# Mutating a nanobody against a phage head-tail connector protein

The starting design was a nanobody modelled against a phage gp6-like head-tail connector protein from Bacillus. All structures and binding outcomes here are computational predictions, not assay results.

Target: MLEEVKRYLRIDGDEEDQDIESFINTAKQDLIDAGVNENRLVTDLGKTAIKIIVGSLYDGEESKLSKTLLNIITKLKYCGEAP

Starting nanobody: DVQLVESGGGLVQAGGSLRVSCAASGRTSRIFGMGWFRQAPGKEREFVAAISWSDESRYYADSVKGRFTISRDSAKNTVYLQMNSLKPEDTAVYYCAASRFVTEDESLWEVIVSYWGQGTQVTVSS

Residues are numbered sequentially along each chain, without an antibody numbering scheme.

The nanobody engaged mainly through CDR3. Its Phe101 lay among target Asp30, Ala34, Ile53, Leu65 and Ile73, while its Leu108 and Val111 rested on the helix carrying Leu70 and Thr74. Binder Arg30, Arg100 and Glu104 formed salt bridges with target Asp30, Asp33 and Lys64, respectively. Each candidate was compared with the reference, the best design so far, and every mutation was in the binder.

## 1. Valine 111 to leucine

For this variant, the predicted strength of binding shrank. Val111 in CDR3 had touched target Thr74 and Tyr78 and made a backbone hydrogen bond to Lys77. The candidate could not be placed reliably. Leucine branches farther from the backbone than valine, which may have fitted this surface poorly.

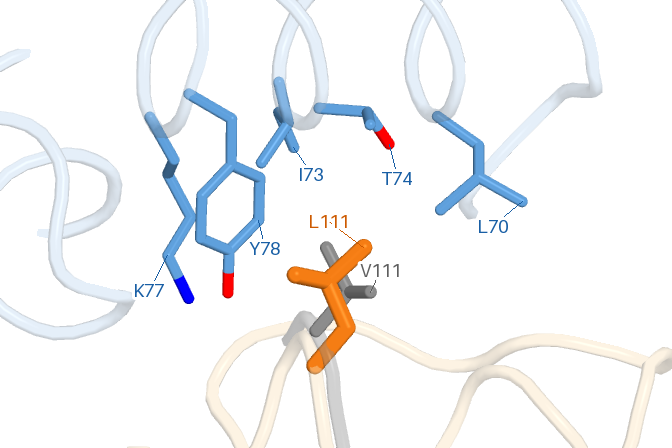
Valine 111 (gray) to leucine (orange), with target residues including Thr74, Lys77 and Tyr78 in blue. Each close-up shows one of several predicted models, with close polar atoms joined by dashes; the discussion ignores those that don't recur across predictions.

## 2. Phenylalanine 101 to tyrosine

On this prediction, tyrosine would make binding weaker. Phe101 in CDR3 had occupied a largely hydrophobic pocket, and its replacement left the binding arrangement uncertain. The added hydroxyl may have lacked room or a partner among target Ile53, Leu65 and Ile73.

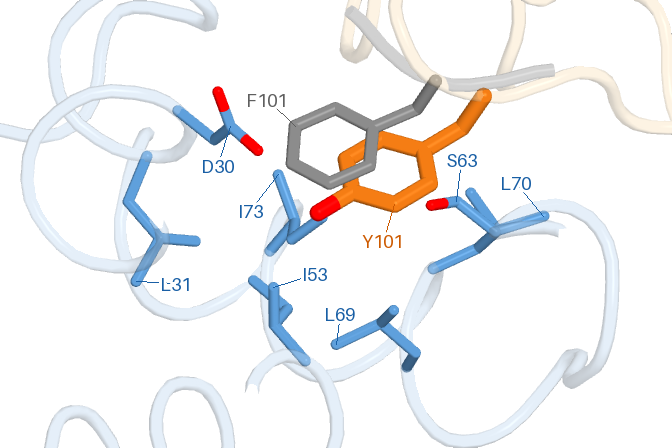
Phenylalanine 101 to tyrosine, with target Asp30, Ile53 and Ile73.

## 3. Serine 52 to arginine and phenylalanine 101 to tryptophan

With this pair, the binder was expected to bind about as tightly. Trp101 stayed in the pocket, trading target Ala34 for Leu69, while binder Arg100 lost its salt bridge to Asp33. In CDR2, Ser52 had made no lasting contact, but Arg52 brought positive charge near target Lys64. Repulsion may have offset better pocket filling. Neither mutation was kept.

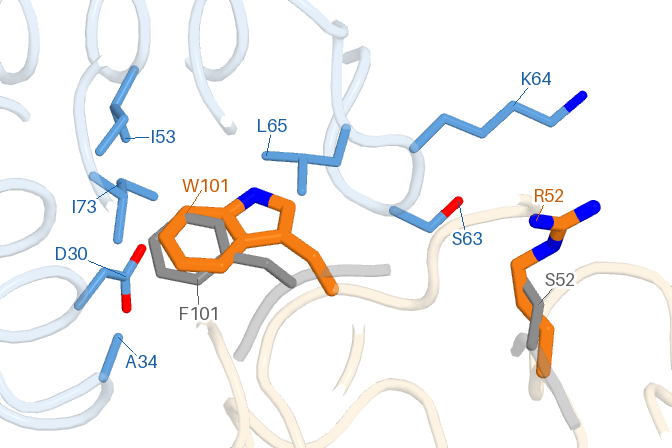
Serine 52 to arginine and phenylalanine 101 to tryptophan, with target Ile53, Lys64 and Leu65.

## 4. Phenylalanine 101 to valine

In terms of predicted binding, valine was a step backward from the reference. No dependable complex emerged. Valine is hydrophobic but was probably too short to span the pocket from target Asp30 to Ile73 as the ring had.

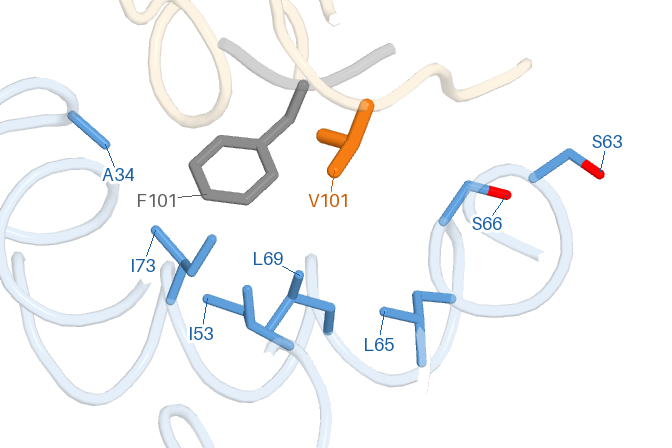
Phenylalanine 101 to valine, with target Ile53, Leu65 and Ile73.

## 5. Valine 102 to aspartate and valine 111 to isoleucine

Put simply, these mutations made the modelled binder stick less tightly. Val102 in CDR3 had leaned on target Lys64 and formed a backbone hydrogen bond with Leu65, while Val111 had met Thr74 and Tyr78. Both ends of this stretch changed together and its placement became uncertain, so neither mutation could be singled out.

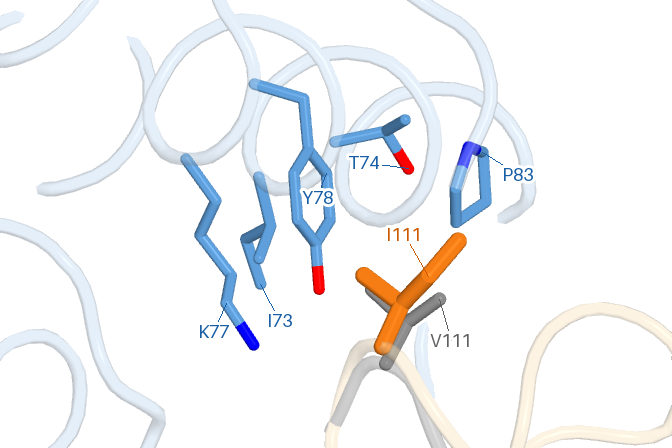
Valine 111 to isoleucine, with target Thr74, Lys77 and Tyr78.

## 6. Arginine 30 to aspartate and tyrosine 59 to phenylalanine

From what the model said, this pair likely diminished binding. Binder Arg30 in CDR1 had touched target Thr26 and paired with Asp30, whereas Tyr59 in CDR2 had only grazed Lys64. The candidate had no trustworthy placement. Setting one acid opposite another was the likelier cause, though it was not tested alone.

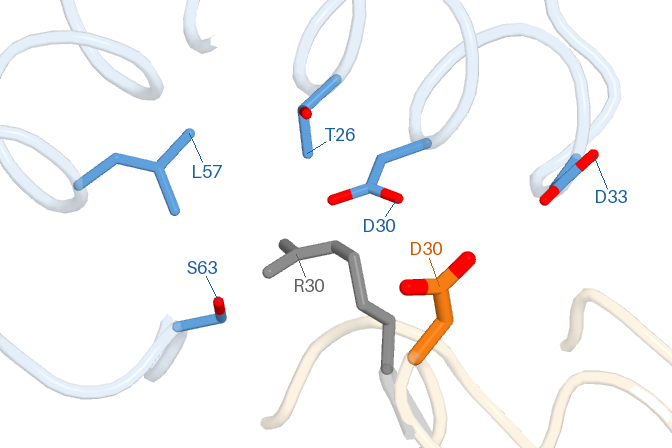
Arginine 30 to aspartate, overlaid on the earlier design's pose, with target Thr26 and Asp30.

## 7. Serine 114 to tryptophan

Predicted binding strength fell for the tryptophan variant. Ser114 in CDR3 had sat against target Asp33 and hydrogen-bonded to its backbone. The model no longer settled on a clear complex, perhaps because a bulky ring crowded this close polar contact.

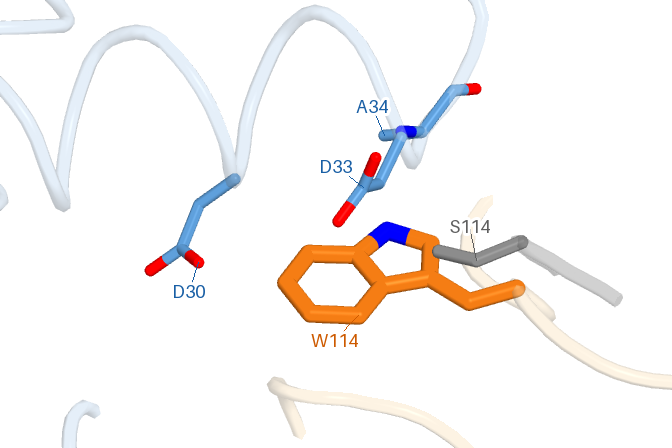
Serine 114 to tryptophan, with target Asp30, Asp33 and Ala34.

## 8. Tyrosine 59 to glycine

On this prediction, glycine would leave binding about the same. Tyr59 had merely brushed target Lys64, and Gly59 made no consistent contact, suggesting that the ring contributed little. The reference was retained.

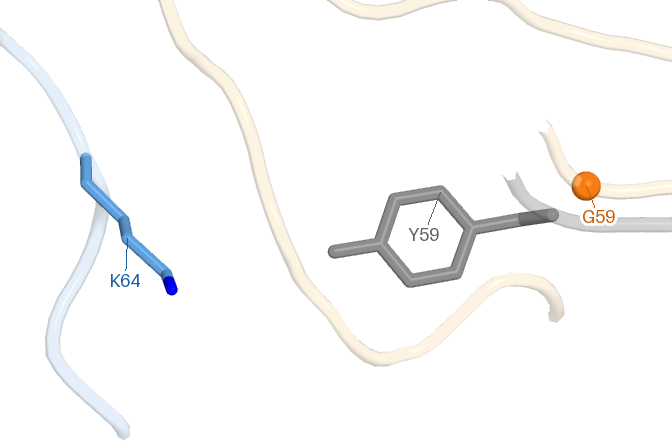
Tyrosine 59 to glycine, with target Lys64.

## 9. Leucine 108 to arginine and isoleucine 112 to valine

With these CDR3 mutations, the binder was expected to bind more tightly. Arg108 preserved leucine's contact with target Leu70 and added hydrogen bonds to Asn71 and Thr74, as its long stem and polar tip allow. Ile112 had only skimmed the surface, whereas the smaller Val112 settled against target Leu65 and Ile73. Binder Thr103, Asp105 and Val111 also gained contacts, although Tyr115 lost its hydrogen bond to Asp33. Either mutation or both could have helped, and this candidate became the reference.

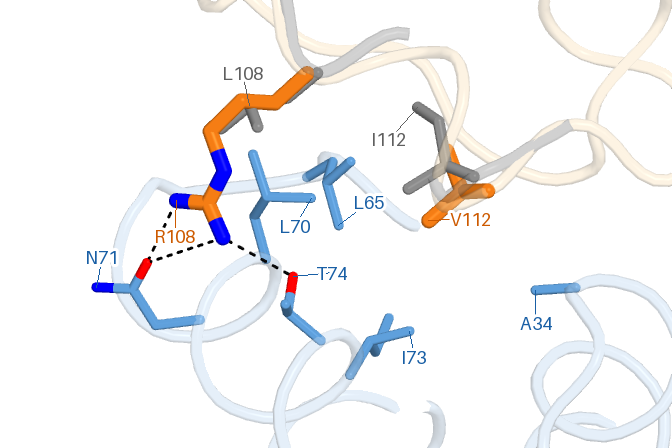
Leucine 108 to arginine and isoleucine 112 to valine, with target Leu65, Leu70, Asn71, Ile73 and Thr74.

## 10. Arginine 108 to tyrosine and valine 112 to phenylalanine

In predicted binding, this pair was a large step backward. No reliable complex was found. Tyrosine may have been unable to reproduce arginine's hydrogen bonds to target Asn71 and Thr74, or phenylalanine may have overfilled the space beside Leu65 and Ile73.

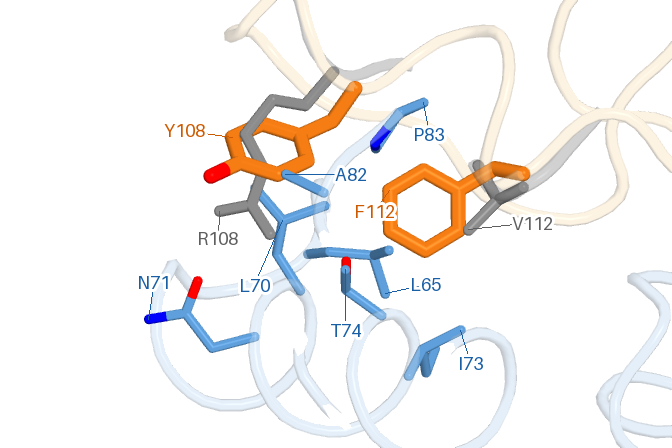
Arginine 108 to tyrosine and valine 112 to phenylalanine, with target Leu65, Asn71, Ile73 and Thr74.

## 11. Phenylalanine 101 to leucine and valine 111 to alanine

Put simply, the modelled binder stuck far less tightly with these mutations. Phe101 had filled the pocket and Val111 had covered target Leu70, Thr74 and Tyr78. Shrinking both probably removed too much hydrophobic surface, and the binder's position became uncertain.

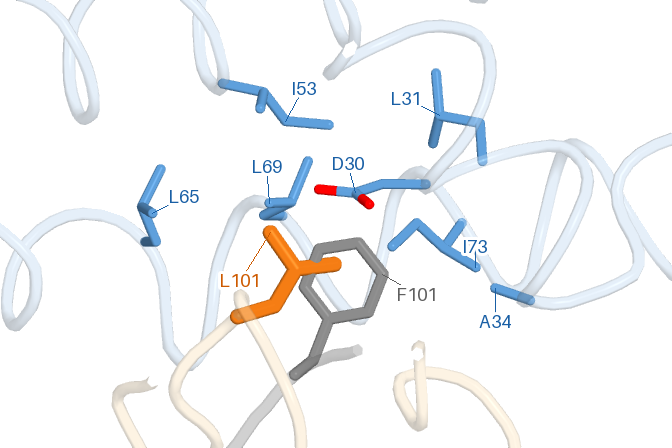
Phenylalanine 101 to leucine, with target Ile53, Leu65 and Ile73.

## 12. Phenylalanine 101 to tryptophan

According to the model, tryptophan likely enhanced binding. It kept target Asp30, Ile53, Leu65 and Ile73, gave up Ala34 and Ser63, and reached Leu69, so the larger ring plausibly filled the pocket better. Binder Arg100 exchanged its Asp33 salt bridge for a hydrogen bond to the Glu62 backbone. Tyr115 regained target Asp33, while Val102 lost its backbone bond to Leu65. Unlike candidate 3, this one lacked Arg52 and carried Arg108 and Val112. It became the reference.

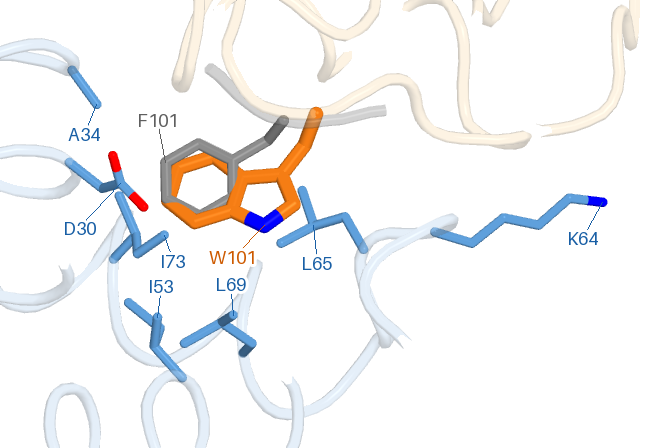
Phenylalanine 101 to tryptophan, with target Ile53, Leu65, Leu69 and Ile73.

## 13. Arginine 30 to phenylalanine

For this variant, computed binding strength declined. Binder Arg30 had formed salt bridges with target Asp30 and Glu62, while the uncharged Phe30 found no stable partner. A new contact between binder Phe32 and target Ser63 apparently did not compensate, suggesting that the positive charge mattered.

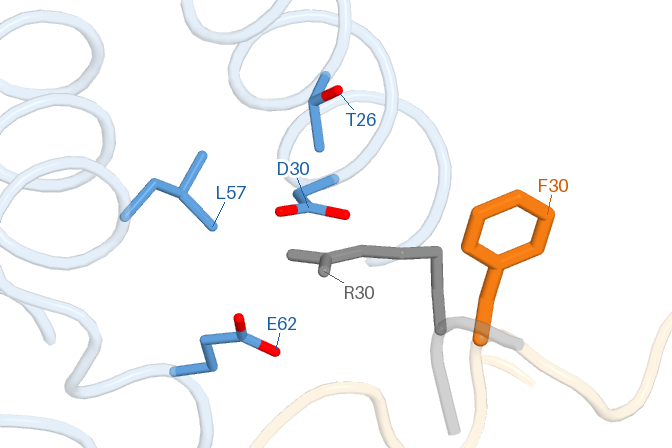
Arginine 30 to phenylalanine, with target Thr26, Asp30 and Glu62.

## 14. Valine 102 to aspartate

On this prediction, aspartate would make little difference to binding. In this reference Val102 only brushed target Lys64 and Leu65. Asp102 hydrogen-bonded to target Ser63, including backbone to backbone, but binder Ser114 lost its bond to the Asp33 backbone and Arg30 left Thr26. Gains and losses may have balanced, and the mutation was not kept.

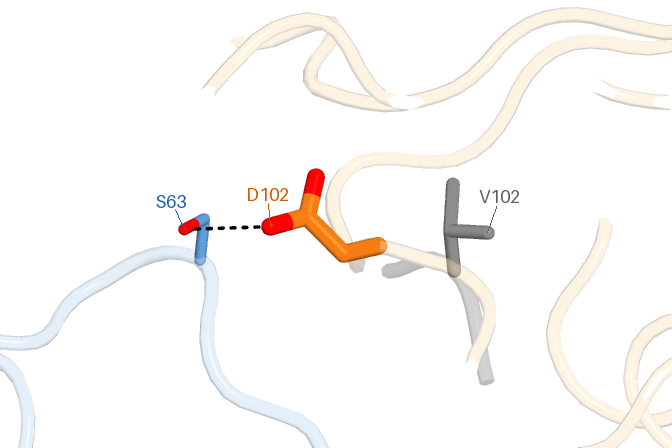
Valine 102 to aspartate, with target Ser63.

## 15. Arginine 30 to histidine and valine 112 to threonine

With this pair, the binder was expected to bind less tightly. His30, shorter and mostly uncharged, lost both salt bridges and only grazed target Asp30. Thr112 resembles valine in shape but is polar, and it retained little contact with the hydrophobic patch at target Leu65 and Ile73. Either loss could explain the result.

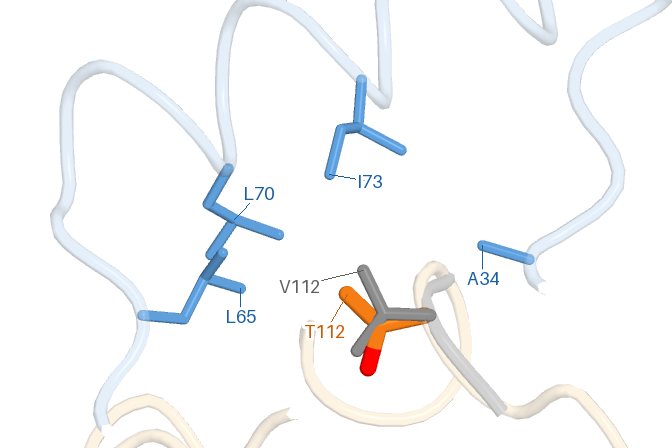
Valine 112 to threonine, with target Ala34, Leu65, Leu70 and Ile73.

## 16. Tryptophan 101 to phenylalanine and arginine 108 to leucine

For predicted binding, these reversions were a setback. Phe101 lost target Leu69 while recovering Ala34, and Leu108 kept Leu70 but could not hydrogen-bond to Asn71 or Thr74. Binder Arg100 regained its Asp33 salt bridge, apparently without making up the difference. The result agreed with candidate 12 but did not isolate position 108.

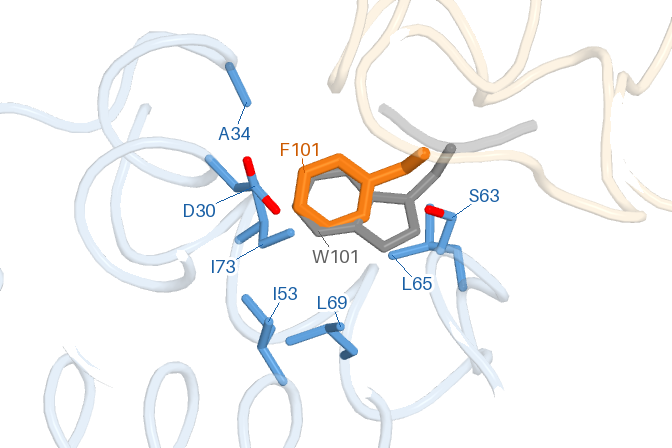
Tryptophan 101 to phenylalanine, with target Ala34, Leu65, Leu69 and Ile73.

## 17. Glutamate 106 to phenylalanine and valine 111 to isoleucine

Put simply, this pair made the modelled binder stick far more tightly. Neither residue at CDR3 position 106 made a lasting target contact. Ile111 kept valine's contacts with target Leu70, Thr74 and Lys77 but lost Tyr78. Binder Phe32 and Val102 gained contacts at the target's Ser63–Lys64 loop, while Arg30 lost Thr26 and Glu62, and Trp101 lost Leu69.

These contacts did not explain so large a gain. A change in CDR3 shape was possible, but neither mutation could be credited alone, and Ile111 had also appeared in the weaker candidate 5. Both were kept.

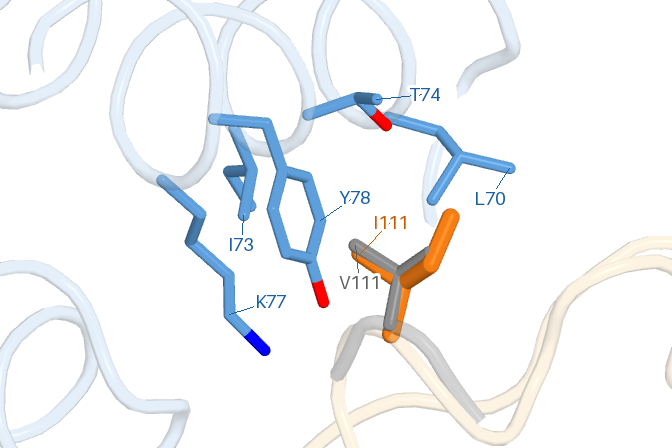
Valine 111 to isoleucine, with target Leu70, Thr74, Lys77 and Tyr78.

## The resulting design

Candidate 17 was the best overall, with a confidently modelled interface and far stronger predicted binding than the start. It carried Trp101, Phe106, Arg108, Ile111 and Val112.

Final nanobody: DVQLVESGGGLVQAGGSLRVSCAASGRTSRIFGMGWFRQAPGKEREFVAAISWSDESRYYADSVKGRFTISRDSAKNTVYLQMNSLKPEDTAVYYCAASRWVTEDFSRWEIVVSYWGQGTQVTVSS

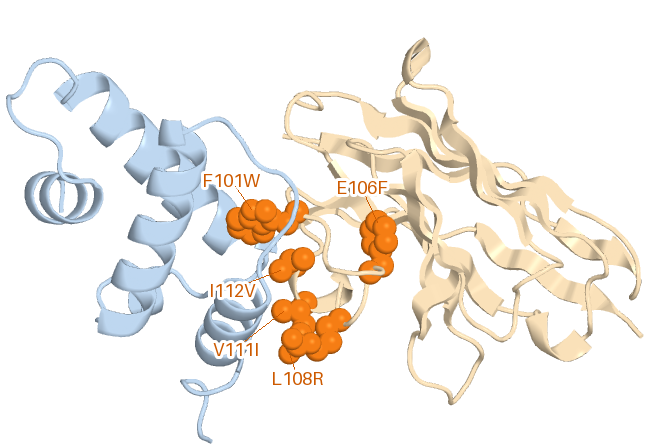
The final complex, with the target pale blue, the binder pale orange and side chains differing from the start as orange spheres.

## What the target wants

The predictions favored a large aromatic at binder position 101, preferably tryptophan, in the pocket lined by target Ile53, Leu65 and Ile73. Along the helix bearing target Leu70, the favored combination was arginine at 108, reaching Asn71, and hydrophobic residues branched near the backbone at 111 and 112. Phe106 accompanied the best result, for unclear reasons.

They also favored complementary charge. Binder Arg30 and Arg100 finally paired with target Asp30 and Glu61, and Glu104 with Lys67. Binder Val102 held the target loop through backbone hydrogen bonds, although aspartate was tolerated there in one background.

The predictions argued against tyrosine or smaller aliphatic residues at 101, leucine at 111, a bulky ring at 114 and the loss of Arg30. More tentatively, because these came in pairs, they disfavored tyrosine at 108, alanine at 111, bulk or polarity at 112, and positive charge near target Lys64.